Designing a minibinder for a YCII-related domain-containing protein from Aeromicrobium

Target sequence: MTTHYMILLPGGEDAWKQMTAEQREAAYQRHRDFAEQLTARGHEITGGAELEHSEHARVVRAEGDGHIVTQGPYTETTEQLSGFYLVASEDLDDLLDVCRLMAYDGGVAEVRRLLDEES

Starting binder sequence: SREEEIFEEVKERALEIVKEALKKGIKLTVRDVKEIAEKAFKEVAKENGVNVERQIFIFIKAFLEVLKFPKEQ

Structure prediction before any mutation:
Amino acid sequence: MTTHYMILLPGGEDAWKQMTAEQREAAYQRHRDFAEQLTARGHEITGGAELEHSEHARVVRAEGDGHIVTQGPYTETTEQLSGFYLVASEDLDDLLDVCRLMAYDGGVAEVRRLLDEES
Amino acid sequence: SREEEIFEEVKERALEIVKEALKKGIKLTVRDVKEIAEKAFKEVAKENGVNVERQIFIFIKAFLEVLKFPKEQ
């Protein structure tokens, strides 16, 4: 029995630009600890990525019978995604407990269940 | 790609350490494998001038691949 989740990491992309090398290493150490704890407690990381800053995003919209492409995020907010994980888990409460590592210093981890077809 | 080459190098170095430990009958915890992969990642990154900001998932992939090795034996 396996349920798949996406763990969204909103916020912090502008703060990231301002970090010293030491602060960035501390953030990466938190991610390494997160990966360790997920695995040690029986969860499986199946994917994930760091995202480029939202200023480089492209938005495609319908316009008449065609489309337009603009640069920048769809909405202006300080809570643009900086990354995400994909995690398979059999214990959501424990998964959420591990996600506390990503909620440190005002960070946020939003956990969304993937709608999944019977395999 | 450059990232794939770095991933493979990190994986190879970490696996060498894991294989030596297994030959000696040493049991490795998840934390042990994480530390081995972390050391390998940092060494390879330093040797190649890799931007740490873009490399957490190279570490994570190498860690997960190396962790699987003892279970497959």
């Amino acid at each position: 029995m396996t349920t798949h989740y996406m763990i969204l990491l909103p916020g912090g992309e502008d703060a990231w630009k301002q970090m010293t090398a030491e602060q960035r290493e501390a953030a990466y150490q938190r991610h390494r600890d997160f990966a360790e704890q997920l695995t040690a407690r029986g969860h499986e990381i199946t994917g994930g990525a760091e995202l480029e800053h939202s200023e480089h995003a492209r938005v495609v919209r319908a316009e008449g019978d065609g489309h337009i492409v603009t640069q920048g995020p769809y909405t202006e907010t300080t809570e643009q995604l900086s990354g995400f994980y994909l995690v398979a888990s059999e214990d959501l409460d424990d998964l959420l407990d591990v996600c506390r590592l990503m909620a440190y210093d005002g960070g946020v981890a939003e956990v969304r269940r993937l709608l999944d077809e019977e395999s | 790609s450059r990232e794939e080459e770095i991933f493979e190098e990190v994986k190879e170095r970490a696996l060498e350490i894991v294989k030596e430990a297994l030959k000696k009958g040493i049991k490795l915890t998840v934390r042990d494998v994480k530390e081995i992969a972390e050391k390998a990642f940092k060494e390879v990154a330093k040797e190649n001038g890799v931007n740490v900001e873009r490399q957490i998932f190279i570490f994570i992939k190498a860690f997960l691949e190396v962790l699987k090795f003892p279970k497959e034996q």

Nothing here has been tested at the bench: the structures and all changes in binding are computed predictions.

1. Does predicted binding fall when the starting binder, our first reference, has threonine in place of Phe63 and methionine in place of Leu64? Yes, steeply, and the variant cannot be placed reliably on the target. In the binder's third helix, Phe63 rests against the target's Ala35, Glu36 and Thr39, and Leu64 against its Ile45. Small, polar threonine probably cannot cover the same surface, though methionine may share the blame.

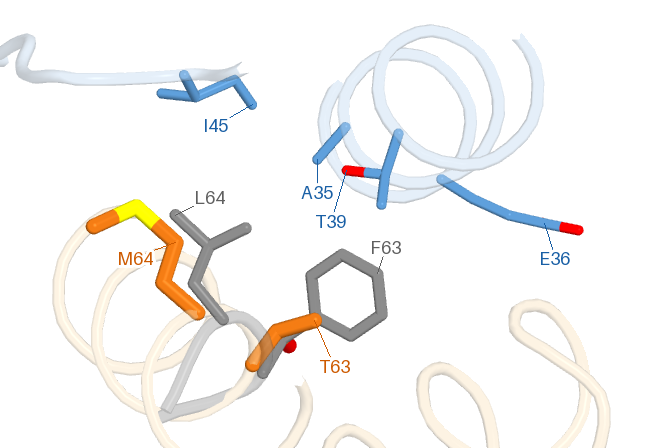
Threonine at 63 and methionine at 64, laid onto the earlier pose near target Ala35, Glu36, Thr39 and Ile45, with old side chains gray, new ones orange and target residues blue. The close-ups each come from a single predicted structure, whose polar contacts are dashed; the description keeps to bonds found in a majority of the models.

2. Is a variant with lysine in place of Arg54, glutamate in place of Gln55 and valine in place of Ile60 predicted to bind more strongly? No, it appears far weaker, with no dependable binding position. The binder's loop residues 54 and 55 only graze the target, whereas Ile60, in the third helix, meets the target's Ala35, Ile45 and Tyr85. Shortening that hydrophobic side chain is a plausible cause, but it is not tested alone.

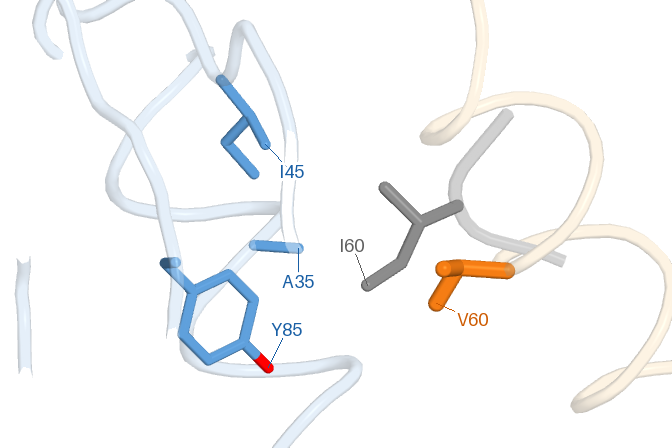
Valine in place of Ile60, with target Ala35, Ile45 and Tyr85.

3. Does the binder gain or lose affinity with asparagine in place of Lys61? Neither; predicted affinity is about the same, and the reference stays. Neither side chain at this third-helix position makes lasting contact with the target. The binder's Phe57 loses its contact with target Glu50, at no evident cost.

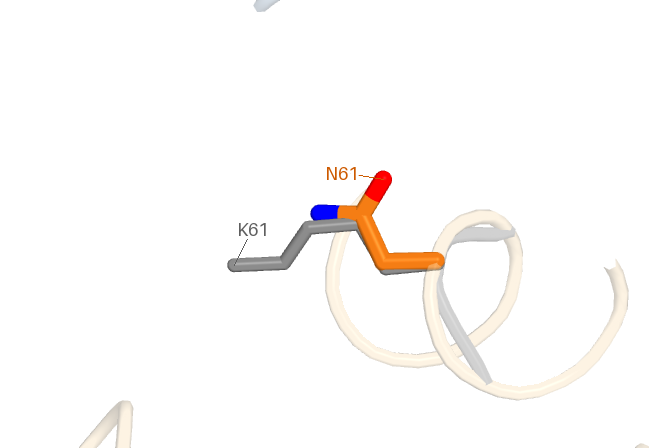
Asparagine in place of Lys61, with no target residue near enough to draw.

4. Do serine in place of Lys34, aspartate in place of Glu38 and asparagine in place of Lys61 raise predicted binding? They do, and this variant becomes the reference. In the second helix, Ser34 gives up lysine's salt bridges to the target's Asp33 and Glu36 but hydrogen-bonds to its Arg32. Asp38 keeps the salt bridge to Arg32, adds a hydrogen bond to target Tyr28 and no longer lies near the like-charged Glu25. The binder's Phe41 and Phe59 also reach Tyr28, although Ile60 eases away from target Ala35. Since Asn61 alone changes little, the shorter side chains at 34 and 38 are the likely source, perhaps by allowing a closer fit.

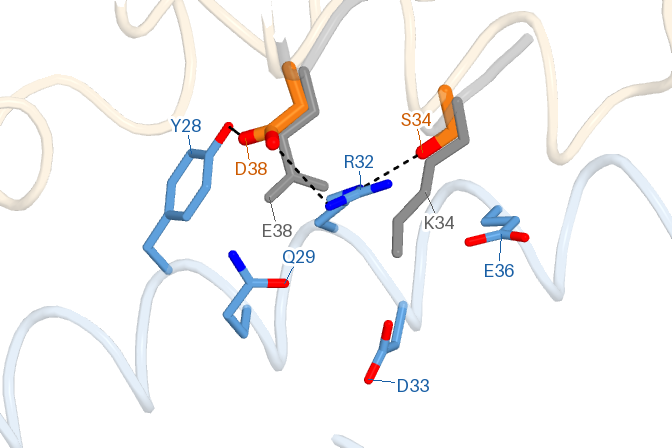
Serine at 34 and aspartate at 38, with target Tyr28, Arg32, Asp33 and Glu36.

5. With valine in place of Phe57 and leucine in place of Ile60, does modelled binding go down? No, it stays roughly level, and the reference is kept. Phe57, in the third helix, lies across the target's Gly48, Ala49, Glu50 and Tyr85, while valine just brushes Gly48. Leu60, however, settles against target Ile45, Gly48 and Tyr85, where isoleucine's contacts had become slight. One hydrophobic residue may be making up for the other.

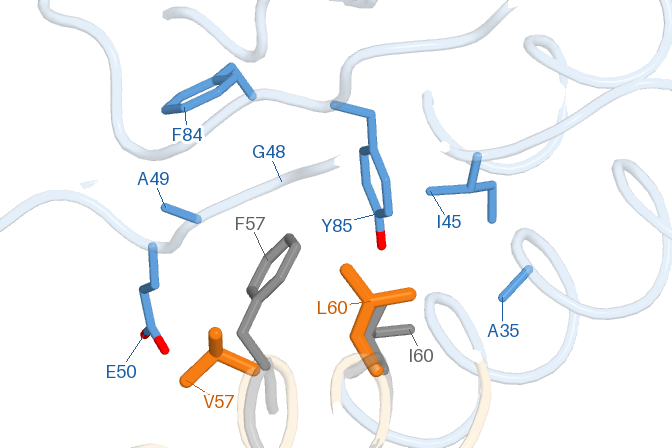
Valine at 57 and leucine at 60, with target Ile45, Gly48, Ala49, Glu50 and Tyr85.

6. Is stronger binding expected with proline in place of Ser34 and tyrosine in place of Arg54? No, it looks much weaker, and no convincing complex emerges. Proline cannot supply serine's hydrogen bond to target Arg32, and it tends to distort the interior of a helix. The loop's Arg54 only skims target Trp16 and Glu50, but a bulky ring there could also interfere.

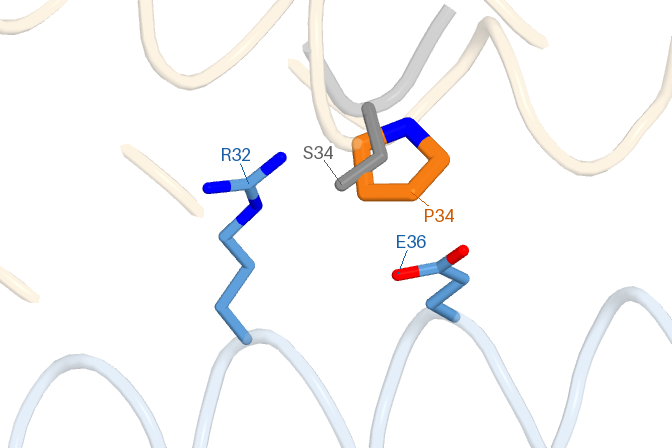
Proline in place of Ser34, laid onto the earlier pose near target Arg32 and Glu36.

7. Is affinity gained or lost with proline in place of Glu53, tryptophan in place of Arg54 and valine in place of Ile60? Much of the predicted affinity is lost, and the binder's placement becomes uncertain. In the reference, Glu53 leans on the target's Trp16 and Arg24. Rigid proline beside bulky tryptophan may reshape the binder's loop, and valine again shortens position 60; their effects cannot be separated.

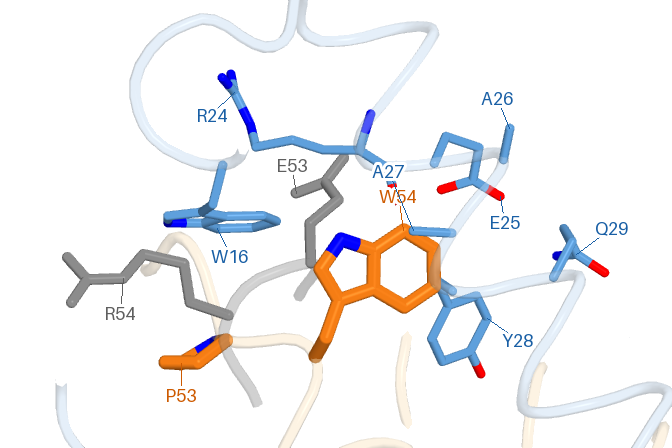
Proline at 53 and tryptophan at 54, laid onto the earlier pose near target Trp16, Arg24 and Tyr28.

8. Does tyrosine in place of Phe57 raise predicted binding? It doesn't; it lowers it. The ring keeps its contacts with the target's Gly48, Ala49, Glu50 and Tyr85, and the new hydroxyl hydrogen-bonds to the backbone of target Phe84. The contacts do not explain the loss, though drawing a hydroxyl out of water may cost more than that bond repays.

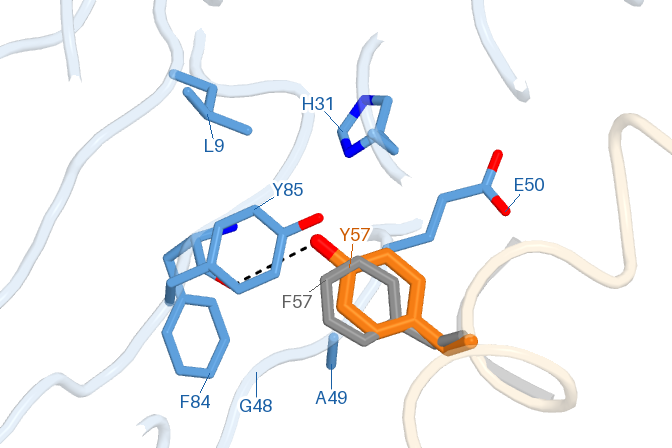
Tyrosine in place of Phe57, with target Gly48, Ala49, Glu50, Phe84 and Tyr85.

9. Does computed binding drop with valine in place of Asp38 and alanine in place of Val52? Yes, sharply, leaving no trustworthy model of the complex. Valine can make neither aspartate's salt bridge to target Arg32 nor its hydrogen bond to Tyr28. That seems the larger loss, since the loop's Val52 has only faint contact with target Glu25 and Tyr28.

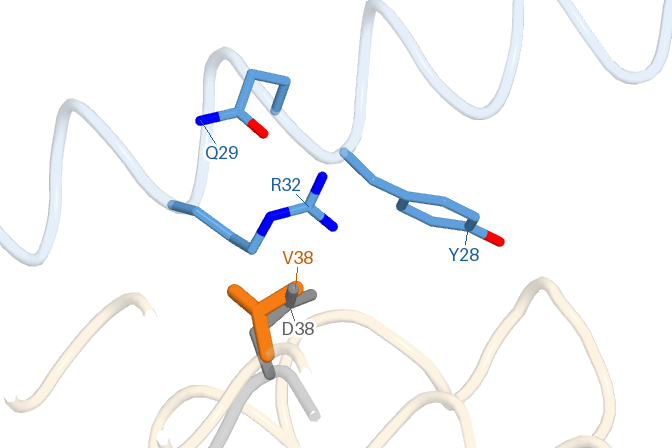
Valine in place of Asp38, with target Tyr28, Gln29 and Arg32.

10. Is a variant with asparagine in place of Arg31, glutamate in place of Ser34 and glycine in place of Lys42 predicted to bind more tightly? No, it appears far weaker and finds no clear seat on the target. All three sit in the second helix, where Arg31 has little target contact. Glu34 would bring negative charge beside target Glu36, while Gly42 removes a salt bridge to target Glu25 and may loosen the helix.

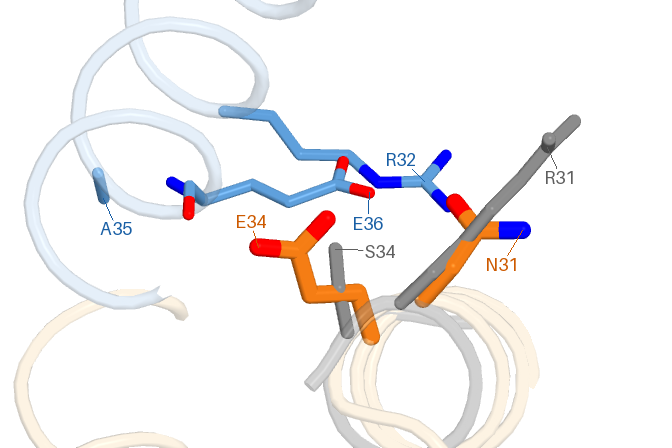
Asparagine at 31 and glutamate at 34, laid onto the earlier pose near target Arg32, Ala35 and Glu36.

11. Does the binder gain or lose affinity with aspartate in place of both Glu35 and Arg54? It gains predicted affinity, and this variant is the new reference. Both old side chains were marginal at the interface. Now Asp35, in the second helix, forms a salt bridge with the target's Arg32, and Asp54, in the loop, forms one with its Arg24. Together these seem to outweigh Asp35's nearness to the negative target Glu36 and the loss of binder Lys42's bridge to Glu25.

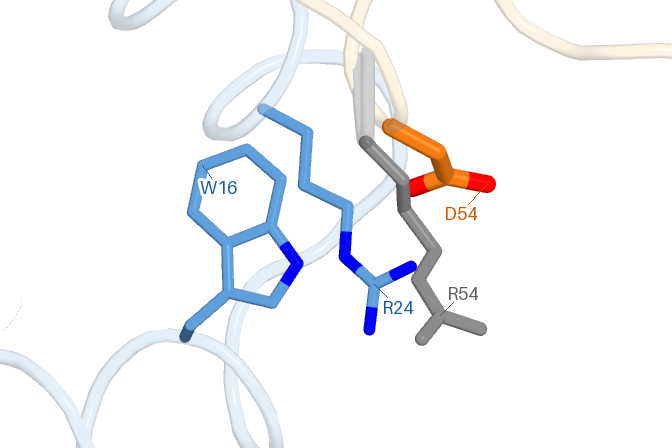
Aspartate in place of Arg54, with target Trp16 and Arg24.

12. Do lysine in place of Ser34, glutamate in place of Asp35 and valine in place of Ile56 raise modelled binding? They don't; they lower it. Lys34 restores salt bridges to target Asp33 and Glu36 but loses serine's hydrogen bond to Arg32, and Glu35 loses its bridge to that same arginine. Val56, in the third helix, still touches target Tyr28 and His31. This suggests that engaging Arg32 matters more than pairing with the acids beside it.

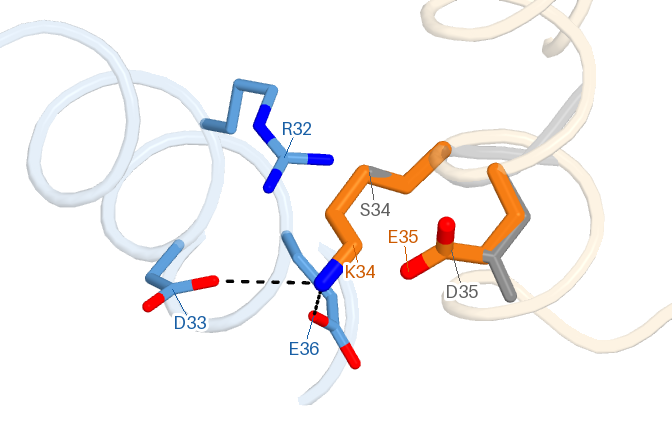
Lysine at 34 and glutamate at 35, with target Arg32, Asp33 and Glu36.

13. With glutamate in place of Asp35, lysine in place of Glu53 and threonine in place of Leu67, does predicted binding go down? Yes, by a wide margin. Glu35 again fails to bridge to target Arg32. Lys53 loses contact with target Trp16 and sets a positive charge against Arg24, while Thr67, in the third helix, scarcely reaches target Thr39, which leucine covered. Any of these could contribute.

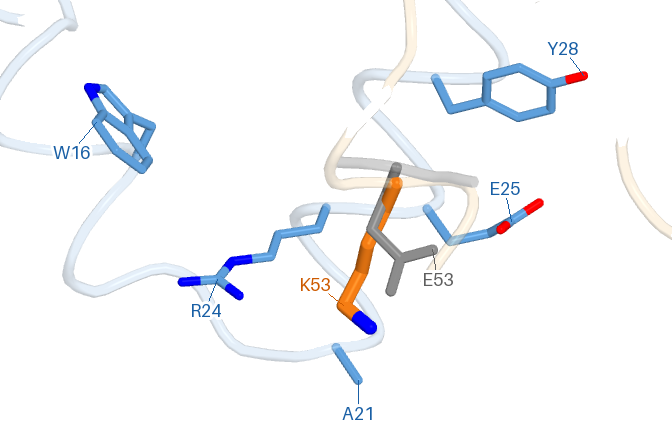
Lysine in place of Glu53, with target Trp16, Ala21, Arg24 and Glu25.

14. Is stronger binding predicted with lysine in place of Arg31, histidine in place of Gln55 and asparagine in place of Gln73? Yes, it appears stronger, and the variant takes over as the reference. Arg31 lay close to the target's equally positive Arg32, whereas Lys31 only brushes target Glu36. Eased repulsion is a possible reason, but positions 55 and 73 change too, even though neither holds a contact with the target before or after.

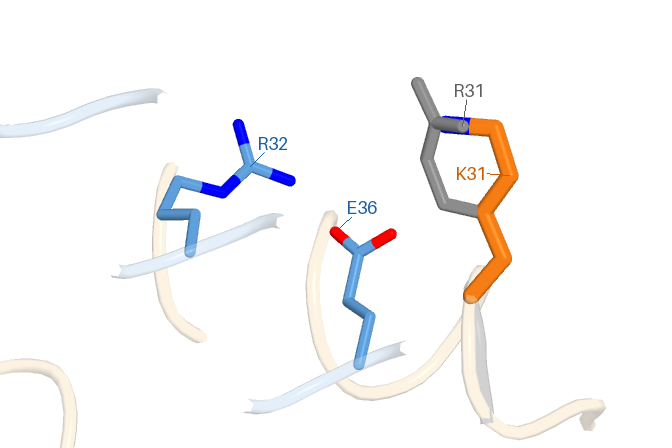
Lysine in place of Arg31, with target Arg32 and Glu36.

15. Is affinity gained or lost with leucine in place of Val30, glutamine in place of Lys31 and tyrosine in place of Ile60? Predicted affinity falls a long way. Leu30 keeps target Thr39 and Ala40 but leaves Glu36, and Gln31 remains peripheral. Where isoleucine met only target Tyr85, Tyr60 also reaches Ile45, Gly47 and Gly48, and hydrogen-bonds to the Gly47 backbone. These richer contacts do not account for the drop, although the ring may be too large or polar for the site.

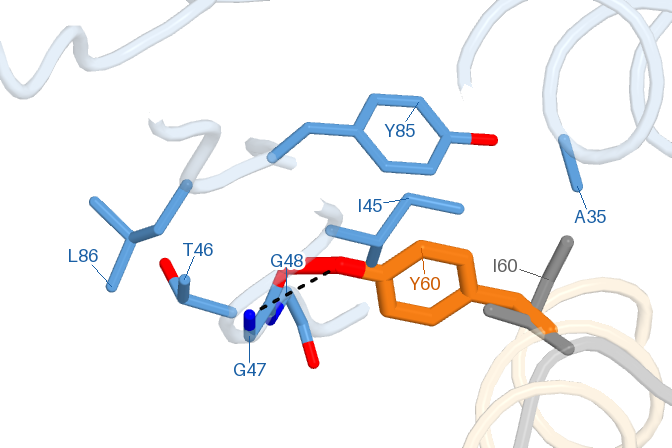
Tyrosine in place of Ile60, with target Ile45, Gly47, Gly48 and Tyr85.

16. Do methionine in place of Glu53 and tyrosine in place of Phe59 raise computed binding? They don't; they lower it greatly. Met53 spreads over the target's Trp16, Arg24, Ala27 and Tyr28 but removes a negative charge beside Arg24. Tyr59, in the third helix, keeps phenylalanine's contacts with target Tyr28 and Arg32. The binder's Val52 lets go of Tyr28 and its Val30 of Ala40, hinting at a shifted fit.

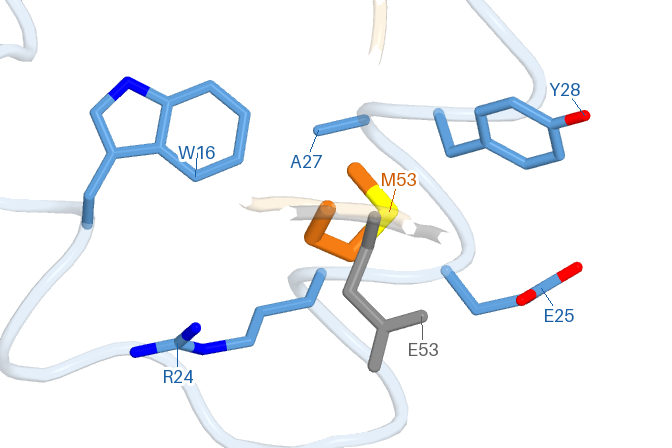
Methionine in place of Glu53, with target Trp16, Arg24, Ala27 and Tyr28.

17. Does expected binding decline with tyrosine in place of Asp38, aspartate in place of Glu53 and glutamine in place of Phe57? Yes, severely, and the binder has no well-defined position. Tyr38 removes a charge partner of target Arg32, Asp53 shortens the side chain that touches Arg24, and Gln57 puts a polar group where a ring covered the target's strands. No single cause can be picked out.

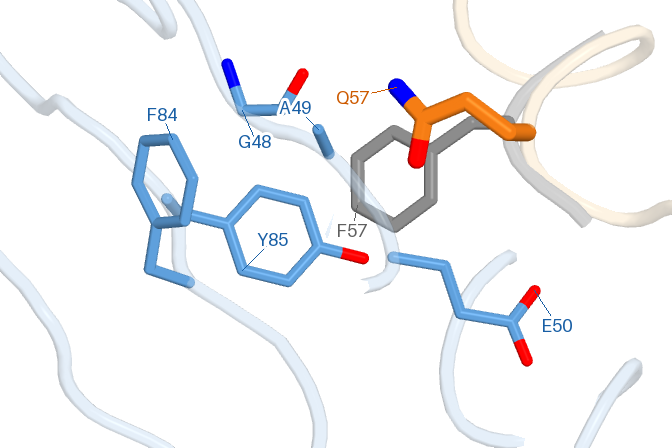
Glutamine in place of Phe57, laid onto the earlier pose near target Gly48, Ala49, Glu50 and Tyr85.

18. Is a variant with tyrosine in place of Phe59 and glutamine in place of Leu67 predicted to bind more strongly? No, it appears comparable, so the reference stands. Tyr59 still lies against target Tyr28 and Arg32, and Gln67 is long enough to keep touching Thr39. That Tyr59 is tolerated here points to Met53 as the likelier problem in variant 16.

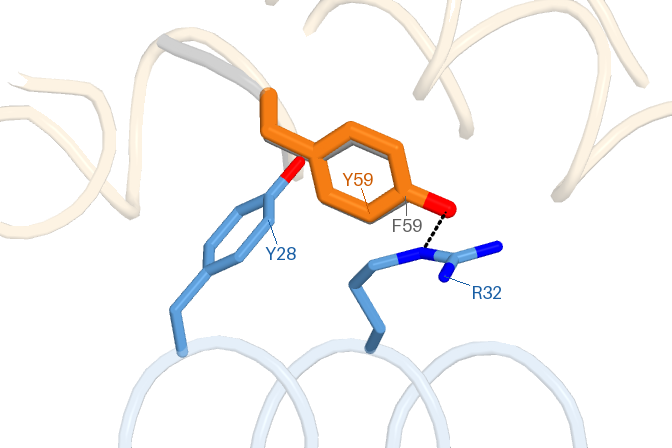
Tyrosine in place of Phe59, with target Tyr28 and Arg32.

19. Does the binder gain or lose affinity with proline in place of Val30? It gains predicted affinity and becomes the reference. Pro30 keeps valine's contacts with target Thr39 and Ala40 and drops the one with Glu36, as Leu30 did in a much weaker variant, so contacts alone do not explain the gain. Position 30 lies at the beginning of the second helix, where proline often fits well and may steady the backbone.

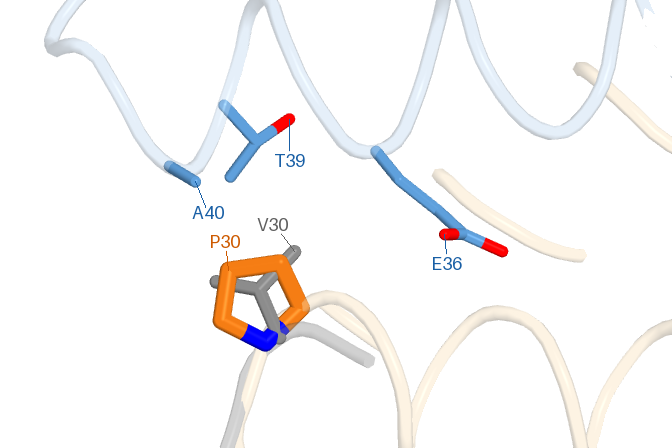
Proline in place of Val30, with target Glu36, Thr39 and Ala40.

Variant 19 is the best design overall, with a confidently modelled interface and far better predicted binding than the start. It carries Pro30, Lys31, Ser34, Asp35, Asp38, Asp54, His55, Asn61 and Asn73.

Final binder sequence: SREEEIFEEVKERALEIVKEALKKGIKLTPKDVSDIADKAFKEVAKENGVNVEDHIFIFINAFLEVLKFPKEN

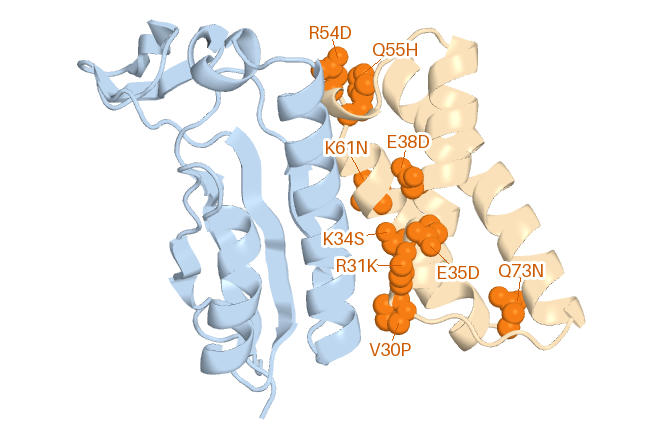
The final complex, with the target pale blue, the binder pale orange and the side chains that differ from the start as orange spheres.

So what does this target want? The predictions favor short polar and acidic side chains facing its Arg24 and Arg32. The binder's Ser34, Asp35 and Asp38 surround Arg32, with Asp38 also bonding to target Tyr28, while Glu53 and Asp54 face Arg24. Every variant that replaces one of these five, once in place, does worse, though always alongside other substitutions.

The predictions also favor a hydrophobic face: binder Phe41, Val52, Ile56 and Phe59 around target Tyr28, Phe57 and Ile60 against the strand bearing Tyr85, Phe63 on Ala35, Leu64 on Ile45, and Pro30 on Thr39 and Ala40. There appears to be some freedom at 59, 61 and 67, and valine at 57 is tolerated together with leucine at 60.

They argue against tyrosine at 57 and, less directly, against proline or long charged residues at 34, loss of the acid at 38, positive or bulky residues at 53 and 54, valine or tyrosine at 60, and threonine at 63. Extra contacts or a new hydrogen bond are not enough by themselves to improve predicted binding.